The target was a bacterial 3-hydroxyacyl-ACP dehydratase.

Target sequence: MIRDEIEKTALADIDMSSPDTGSQKFCPAADFIGFNGHFPDYPILPAMLQVLFGVLVSEKILGKKLTLKKLDKAKFMVQIKPEETIAVTSKIIQTAPDKPGTGIKARVIITVAEKKAASMTLLLDPA

Starting minibinder sequence: MSEIAFIFYGVKGVESKEPAELDKKLLEDREFLWAIILVAKKKGFDISKFPPELKEKMRKHGLI

Computed backbone of the complex, before any changes:
């Protein structure tokens, strides 16, 4: 359910700058489910949804479904409001771990109007 | 309430006078619930202090 709702907000396909880095633009409208009840007078994109935007973009880079295992170095610095265009960029920094349980690592940055709104490291496993 | 707000905003100093209400459909989504847990843990929030209804949904999905 949530993955399909996020996909509906995409403005374009992912733009790959390299085999391990891609960026996708989204514009969650006021009716996006993520704004429901996230405060009657003050709609803001929740941090946990920003994390899921990052997971989805990382999946598109790798061409496979991923399971989020751990969140690291997460910072949420700028509030994202309805109708704002966001660019969600993921760089895959580890794809072939030598040890079980080290997983795939992705560094995610979300920008709004050229300002860094969020940054995080995702630890991911193939689904 | 202010401690829960960081889960949604991630920005210090944001306060809401109204309690946050999560969408009922989102609260049935396992990935959404898991993301709440991971963000809360990263921010040092004690998840045992979540509202009972939220914890019950997390238990339903085997997350706690």
């Amino acid at each position: 359910m949530i993955r399909d709702e996020i996909e509906k907000t995409a403005l374009a396909d992912i733009d790959m700058s390299s085999p391990d880095t891609g960026s996708q633009k989204f514009c969650p409208a006021a009716d996006f489910i993520g704004f429901n009840g996230h405060f009657p007078d003050y709609p803001i994109l929740p941090a946990m949804l920003q994390v899921l935007f990052g997971v989805l973009v990382s999946e598109k880079i790798l061409g496979k479904k991923l399971t989020l295992k751990k969140l690291d170095k997460a910072k949420f610095m700028v509030q994202i409001k309805p109708e704002e265009t966001i660019a969600v960029t993921s760089k895959i920094i580890q794809t072939a771990p030598d040890k079980p349980g080290t997983g795939i690592k992705a560094r995610v940055i979300i920008t709004v109007a050229e300002k860094k709104a969020a940054s995080m490291t995702l630890l991911l496993d193939p689904a | 309430m202010s401690e829960i707000a960081f889960i949604f905003y991630g920005v210090k100093g944001v306060e809401s006078k109204e309690p946050a209400e999560l969408d009922k459909k989102l609260l049935e989504d396992r990935e959404f619930l898991w993301a709440i847990i991971l963000v809360a843990k990263k921010k040092g929030f004690d998840i045992s202090k979540f509202p009972p209804e939220l914890k019950e949904k997390m238990r339903k999905h085997g997350l706690i």

All structures and binding effects described here were computed, and none was measured.

The first variant combined V11A and L38Q. The binder's Val11, in a loop, only grazed target Phe76, Met77 and Val78, while Leu38 in helix 3 rested against target Leu68 and Lys70. Predicted affinity was far lower than for the starting design. No reliable bound arrangement emerged, so the cause could only be inferred: a polar glutamine probably suited the nonpolar surface around target Leu68 poorly, although V11A could also have contributed.

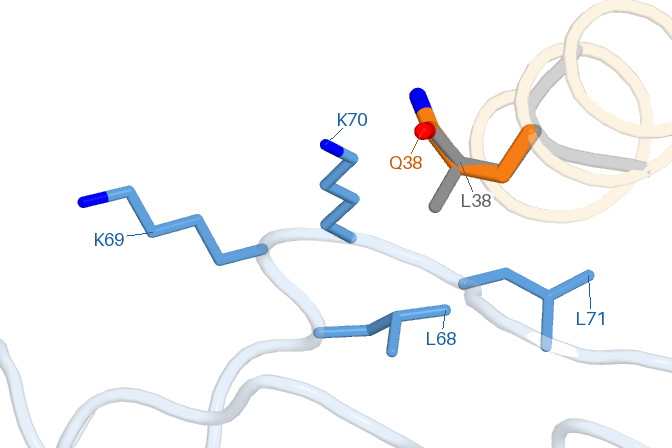
L38Q is shown with the old side chain in gray, the new one in orange, and target Leu68, Lys69, Lys70 and Leu71 in blue. Each close-up shows one of several predicted models, with close polar atoms joined by dashes; only those that persist from model to model count as bonds in the text.

A35S and K43E both altered helix 3, where Ala35 sat against target Met48 and Leu52, and Lys43 brushed target Ala74 and Phe76. This variant was predicted to bind much more weakly, and it could not be placed on the target with confidence. Burying a serine hydroxyl between hydrophobic side chains was a plausible cost, but its effect could not be separated from the charge reversal.

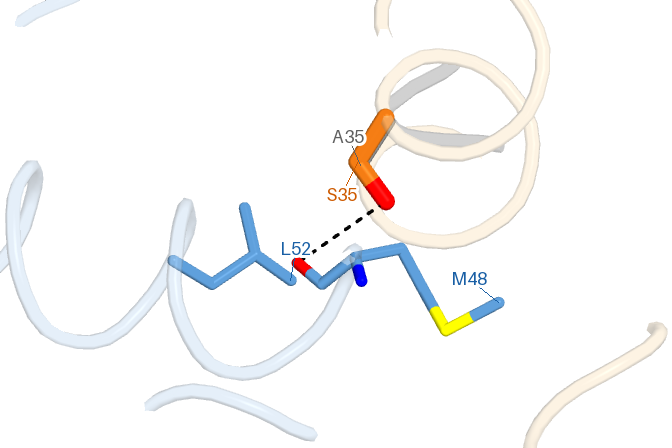
A35S is shown beside target Met48 and Leu52.

Next came two loop substitutions, K17R and E21K. Binder Lys17 had no lasting contact, and Glu21 formed a backbone-to-backbone hydrogen bond with target Gly37. Predicted affinity was higher, and the variant became the parent sequence. Arg17 remained free, while Lys21 made a backbone hydrogen bond to target His38. Binder Val14 gained contact with target Ile44 and binder Phe32 with target Leu52, though binder Phe8 left target His38. The benefit may have come from a resettled loop more than from either new side chain.

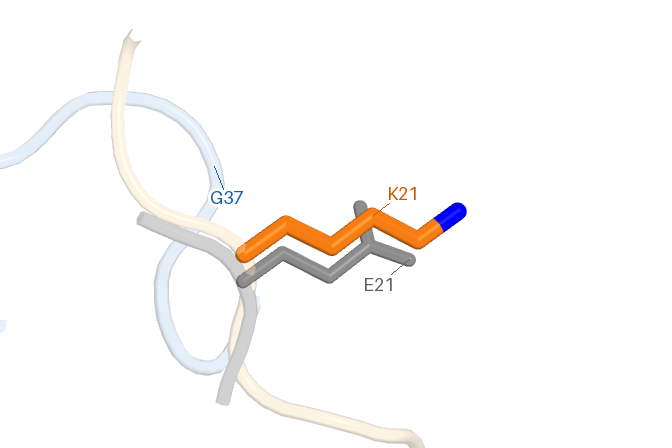
E21K is shown near target Gly37.

F8Q, E15A, L22F and E31K were introduced together. In helix 1, Phe8 touched target Met48 and shared a backbone hydrogen bond with target Ala47. Among the binder's loop residues, Glu15 was free and Leu22 lay against target His38, while Glu31 in helix 3 formed a salt bridge with target Arg3. The variant was expected to be a far weaker binder, and its model gave no trustworthy interface. A lysine facing an arginine and a polar group beside a methionine were both likely liabilities.

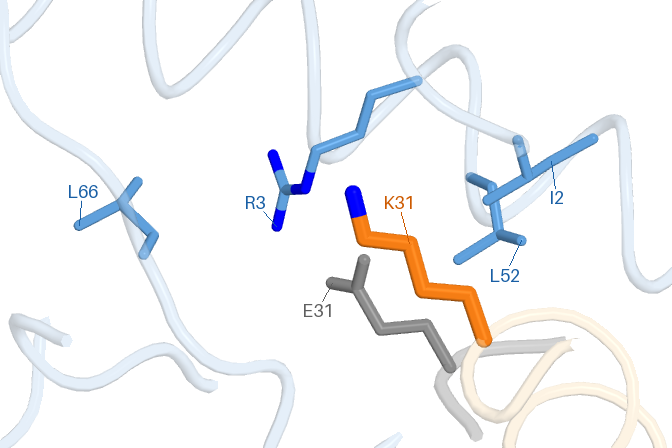
E31K is laid onto the earlier pose, with target Ile2, Arg3, Leu52 and Leu66.

Y9K and K42L replaced Tyr9 in helix 1, which contacted target His38, Phe39, Ile44 and Pro46, and Lys42 in helix 3, which touched target Lys73 and formed a salt bridge with target Asp72. Predicted affinity was about the same, and the parent sequence was retained. Lys9 found no steady partner and binder Val14 and Lys21 lost contacts, but Leu42 settled against target Leu71 and Ala74. A gain at position 42 may have offset a loss at position 9, or neither may have mattered much.

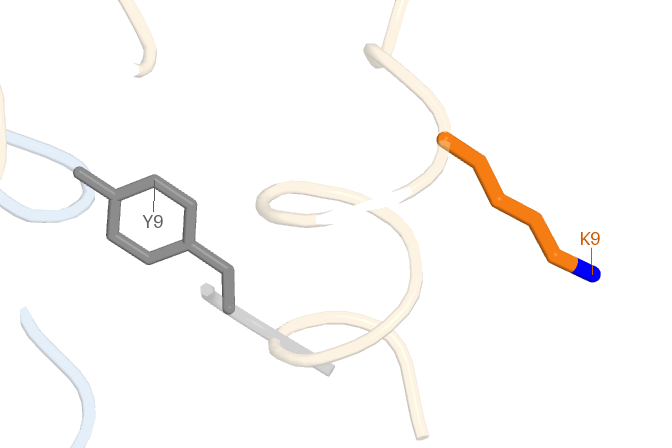
Y9K is shown with the old binder laid onto the new pose and no target residue near enough to draw.

Another variant paired K25R with K42N. Lys25 in helix 2 leaned on target Ile33, and binder Lys42 still held its salt bridge to target Asp72. The pair was predicted to bind more tightly, and both substitutions were carried forward. Arg25 kept the same partner, while Asn42 moved against target Leu71 and Ala74, as leucine had. A few contacts elsewhere were lost. The salt bridge was evidently dispensable, and a shorter, neutral side chain may have fitted better beside this target strand.

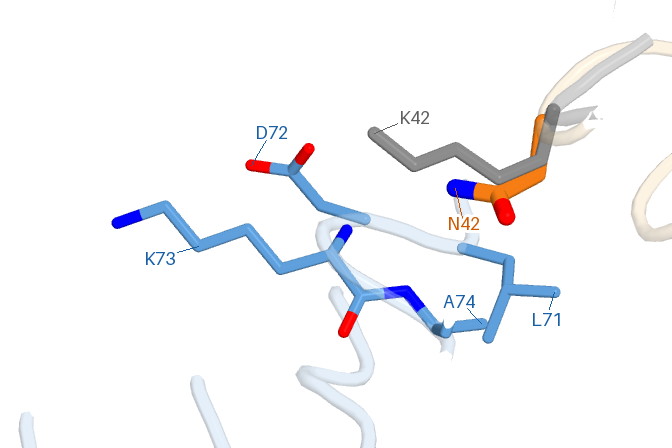
K42N is shown with target Leu71, Asp72, Lys73 and Ala74.

L26R, F32M, I36L and L38Y reworked the binder's hydrophobic face. Leu26 in helix 2 touched target Ile2 and Ile33. In helix 3, Phe32 covered target Met48 and Leu49, Ile36 met target Met48, and Leu38 lay on target Leu68 and Lys70. This combination was predicted to bind worse, and the binder shifted on the target. Arg26 turned to target Asn36, Met32 exchanged target Met48 for Ile2, and Leu36 kept its contact. Tyr38 added a hydrogen bond to the backbone of target Lys69, which apparently did not make up for the disturbed hydrophobic packing.

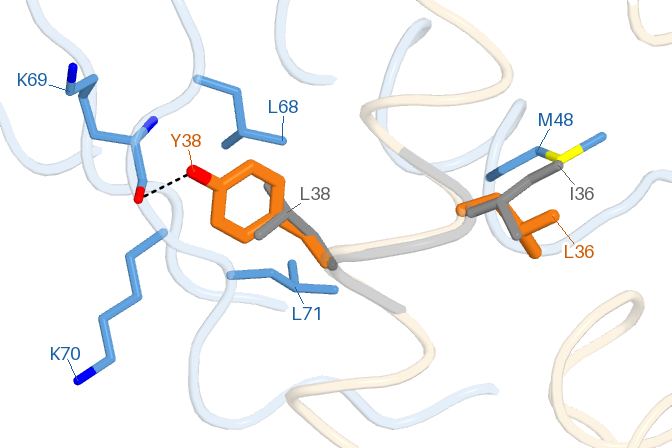
L38Y and I36L are shown with target Met48 and Leu68 through Leu71.

L22N and V39F changed binder Leu22, in a loop against target His38, and Val39, which faced target Ala47, Met48 and Leu71 from helix 3. Predicted affinity was lower. Asn22 only skimmed target Asn36. Phe39 kept the valine's partners and reached target Phe76, but binder Asn42 and Lys43 lost their contacts with target Ala74 and Phe76, respectively. The larger ring may have displaced its neighbors, although the loop substitution offered another explanation.

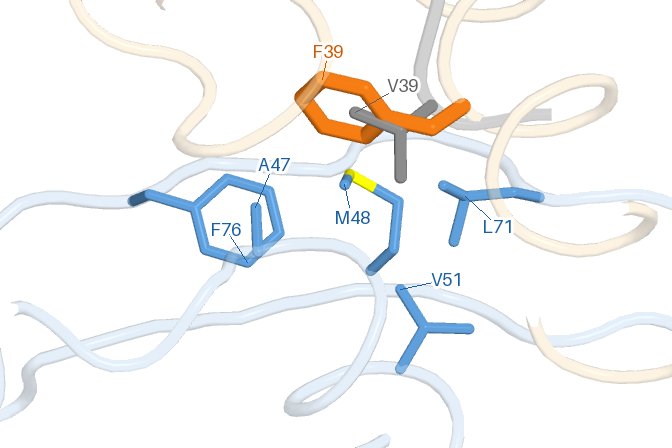
V39F is shown among target Ala47, Met48, Val51, Leu71 and Phe76.

L22K and L38M replaced two binder leucines, the first touching target His38 and the second target Leu68 and Lys70. Predicted binding was essentially unchanged, and neither substitution was kept. Lys22 made only glancing contact with target Gly37, while Met38 preserved both of the leucine's contacts. This suggested that position 38 accepted another flexible nonpolar side chain, and that Leu22 was not essential.

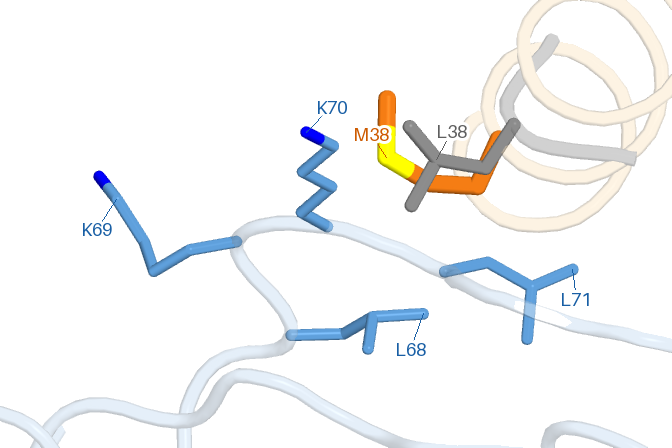
L38M is shown alongside target Leu68 through Leu71.

V11A was then combined with R25E. Binder Val11 lay just within reach of target Phe76, and Arg25 rested on target Ile33. The variant was predicted to bind about as well as the parent sequence, which stayed in place. Ala11 grazed target Phe76 and Gln79, and Glu25 grazed target Met1 and Ile33. Both positions seemed tolerant here, making L38Q the likelier cause of the first variant's loss, though the background differed.

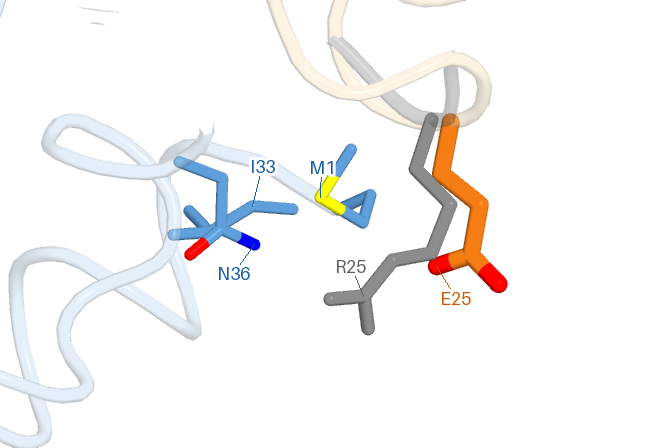
R25E is shown near target Met1, Ile33 and Asn36.

R25D, L26N, D29A and F32Y ran from helix 2 into helix 3. Binder Arg25 and Leu26 shared target Ile33, and Leu26 also met target Ile2. The binder's loop residue Asp29 touched that same Ile2 and hydrogen-bonded to its backbone, while Phe32 covered target Met48 and Leu49. A much weaker binder was predicted, with no dependable bound structure. The variant removed a hydrogen-bonding side chain and made several hydrophobic contacts more polar, any of which could have been costly.

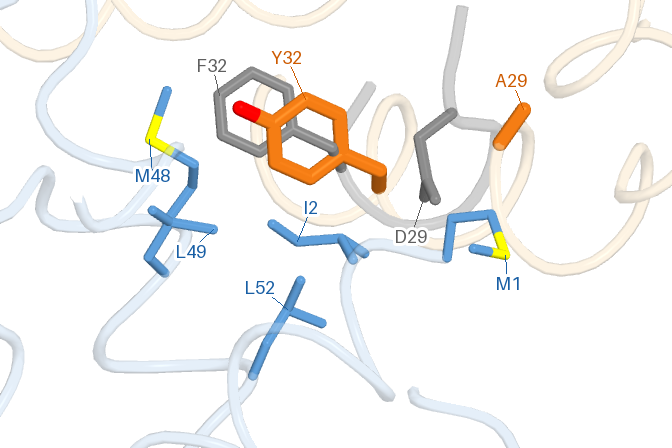
F32Y and D29A are shown with target Met1, Ile2, Met48, Leu49 and Leu52.

D29H and E31L changed the two binder acids facing the start of the target chain, where Asp29 bonded to the backbone of target Ile2 and Glu31 paired with target Arg3. Predicted affinity was far lower, and the binder's placement was uncertain. Because its hydrophobic residues were all retained, the result suggested that one or both of these polar interactions helped to anchor it.

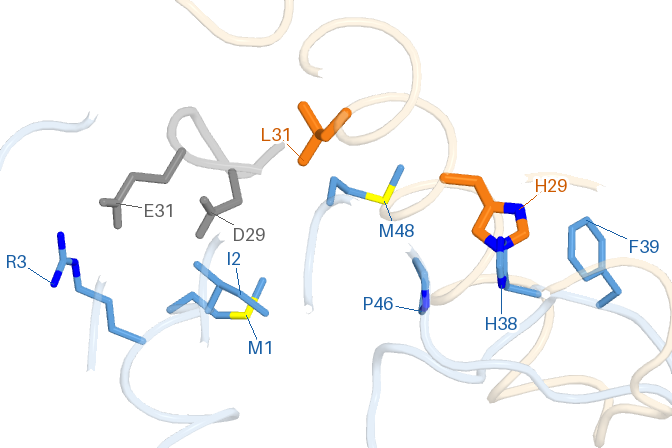
E31L and D29H are laid onto the earlier pose, with target residues including Met1, Ile2 and Arg3.

A20G, R25E, E31F and A35S followed. The binder's loop residue Ala20 touched target Phe39, Arg25 touched target Ile33, Glu31 paired with target Arg3, and Ala35 fitted against target Met48 and Leu52. The variant was predicted to bind far worse. Gly20 made a backbone hydrogen bond with target Gly37, Glu25 kept only faint contacts, and Phe31 spread over target Ile2, Arg3, Leu52 and Val55. Ser35 stayed in the alanine's hydrophobic site. Since R25E had been tolerated earlier, the lost salt bridge and the hydroxyl in a nonpolar setting were the leading suspects.

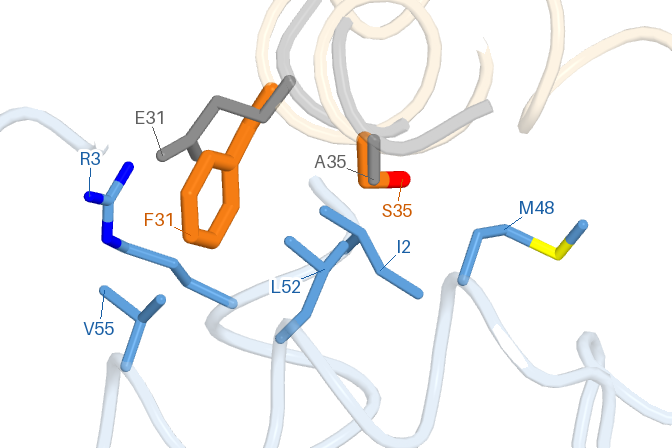
E31F and A35S are shown with target Ile2, Arg3, Met48, Leu52 and Val55.

D29A and F32V shortened binder Asp29, which bonded to the backbone of target Ile2, and Phe32, which lay over target Met48 and Leu49. This pair was predicted to bind much more weakly, and no convincing complex was obtained. Alanine could not supply the side-chain hydrogen bond, and valine probably could not fill the space left by the ring. Their separate costs remained unknown.

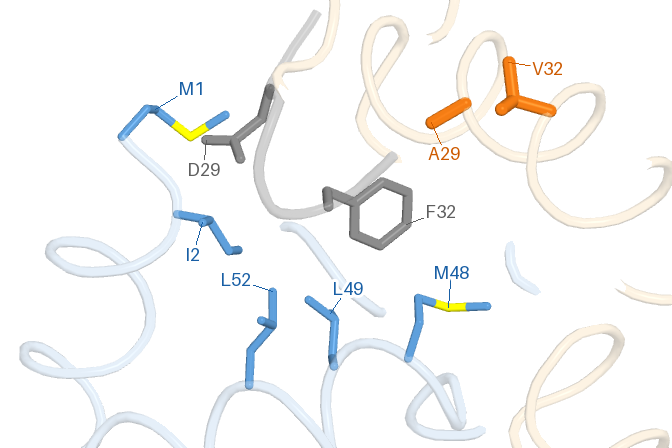
F32V and D29A are laid onto the earlier pose, with target Met1, Ile2, Met48, Leu49 and Leu52.

M1N, I7V, V11H and F50L involved binder residues with little contact. Ile7 in helix 1 and the loop residues Met1 and Phe50 had no steady partner, and Val11 merely brushed target Phe76. The variant was expected to be a stronger binder and became the parent sequence. Val7 now touched target Phe39 and binder Leu38 reached target Leu71, while Asn1, His11 and Leu50 made no lasting contact. The added packing may have helped, but the contacts did not clearly explain the gain.

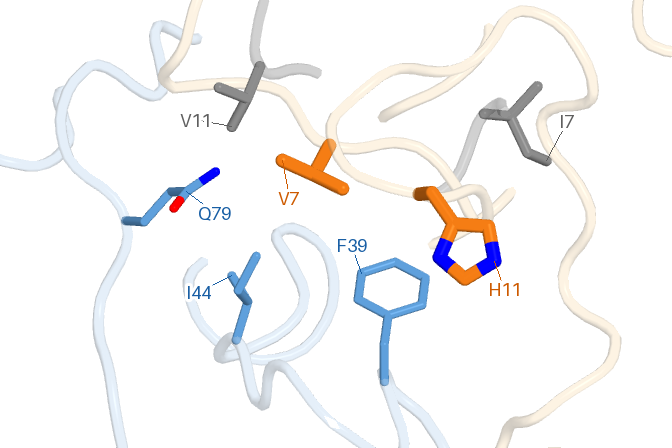
I7V and V11H are shown with target Phe39, Ile44 and Gln79, the old binder laid onto the new pose.

F6K and F8L in helix 1 were combined with K43F in helix 3 and G44D in the following loop. In this parent sequence, Phe6, Phe8 and Gly44 had no steady contact, and Lys43 only grazed target Ala74. Predicted affinity was higher, and all four substitutions were kept. Leu8 touched target Met48 and restored the backbone hydrogen bond to target Ala47, Phe43 lay against target Phe76, and Lys6 and Asp44 remained free. Binder His11 also engaged target Phe76 and Met77, although binder Leu22 and Asp23 lost contacts. Better nonpolar coverage around target Met48 and Phe76 was the likely benefit.

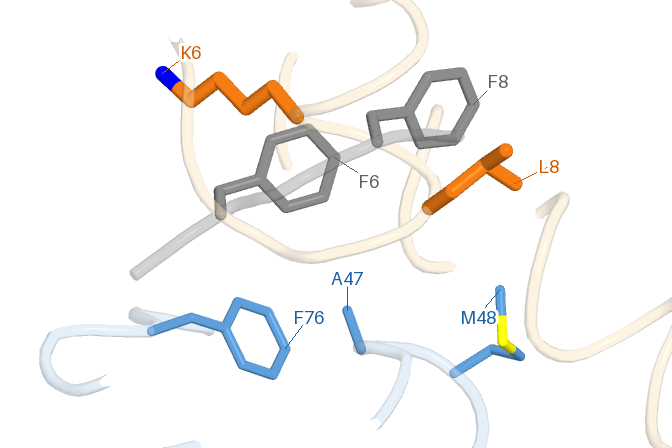
F8L and F6K are shown with target Ala47, Met48 and Phe76.

L8M and H11N altered binder Leu8, beside target Ala47 and Met48, and His11, which now lay along target Phe76, Met77, Val78 and Gln79. The variant was predicted to bind more weakly. Met8 reproduced the leucine's contacts, whereas Asn11 only brushed target Phe76 and Gln79. Losing the histidine ring's broad contact was therefore the more probable cause.

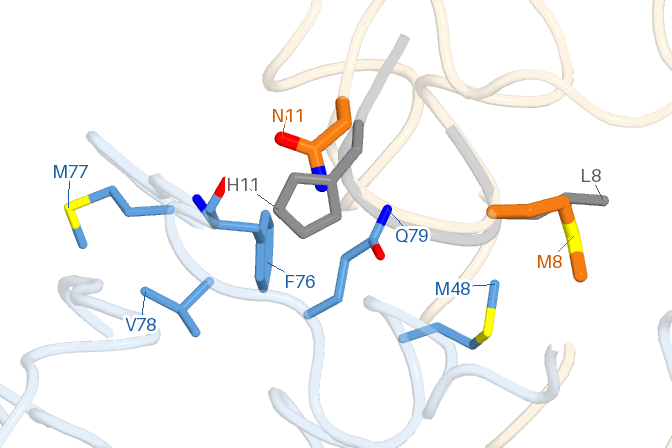
L8M and H11N are shown with target Met48 and Phe76 through Gln79.

H11N was also tried with S16D, R25K and W34E. Binder His11 lined the same target loop, the loop residue Ser16 was free, Arg25 touched target Ile33, and Trp34 in helix 3 hydrogen-bonded to the backbone of target Leu68. Predicted affinity was lower. Asp16 stayed free and Lys25 kept its partner, but Asn11 scarcely reached target Gln79, and Glu34 lost the hydrogen bond. Glutamate lacks tryptophan's donor group, so both positions 11 and 34 plausibly contributed.

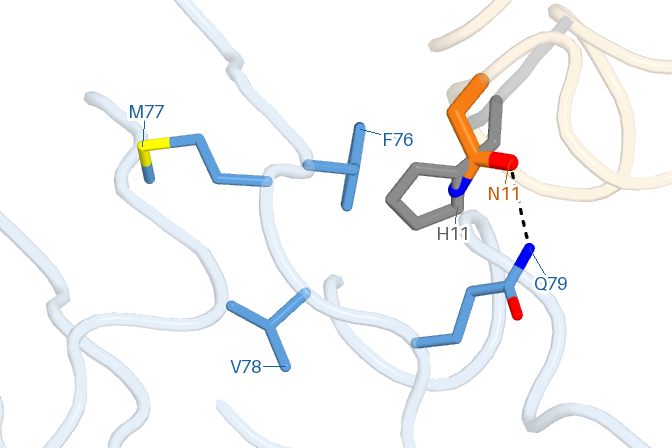
H11N is shown beside target Phe76, Met77, Val78 and Gln79.

The best design overall was the variant that added F6K, F8L, K43F and G44D to the inherited M1N, I7V, V11H, K17R, E21K, K25R, K42N and F50L. It was predicted to bind far more tightly than the starting design, with a confidently modelled interface.

Final sequence: NSEIAKVLYGHKGVESREPAKLDKRLLEDREFLWAIILVAKNFDFDISKLPPELKEKMRKHGLI

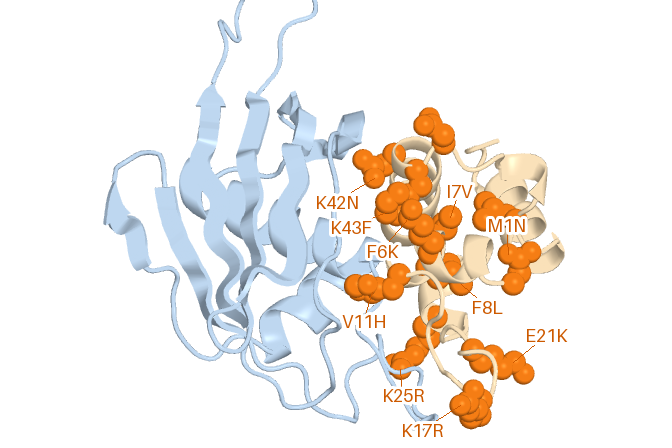
The final complex is shown with the target in pale blue, the binder in pale orange, and side chains that differ from the start as orange spheres.

The predictions favored a binder that covered target Met48, Leu49 and Leu52 with a closely fitted nonpolar face. Helix 3 supplied most of it through an aromatic Phe32, a small Ala35, and aliphatic Ile36 and Val39, joined by Leu8 from helix 1. Around this center, binder Leu26 covered target Ile2 and Ile33, and leucine or methionine at position 38 suited target Leu68 and Lys70. The favored polar anchors were binder Asp29 at the backbone of target Ile2, Glu31 opposite target Arg3, and probably Trp34 at the backbone of target Leu68. Rings at binder positions 11 and 43, beside target Phe76, and a neutral Asn42 beside target Leu71 and Ala74 accompanied higher predicted affinity. Binder positions 22 and 25 appeared more forgiving.

The predictions disfavored every variant that replaced binder Asp29, Glu31 or Phe32, as well as those with serine at 35, glutamine at 8 or 38, phenylalanine at 39 or asparagine at 11. Because substitutions always came in groups, these preferences remained inferences, best supported where the same position recurred in several variants with lower predicted affinity.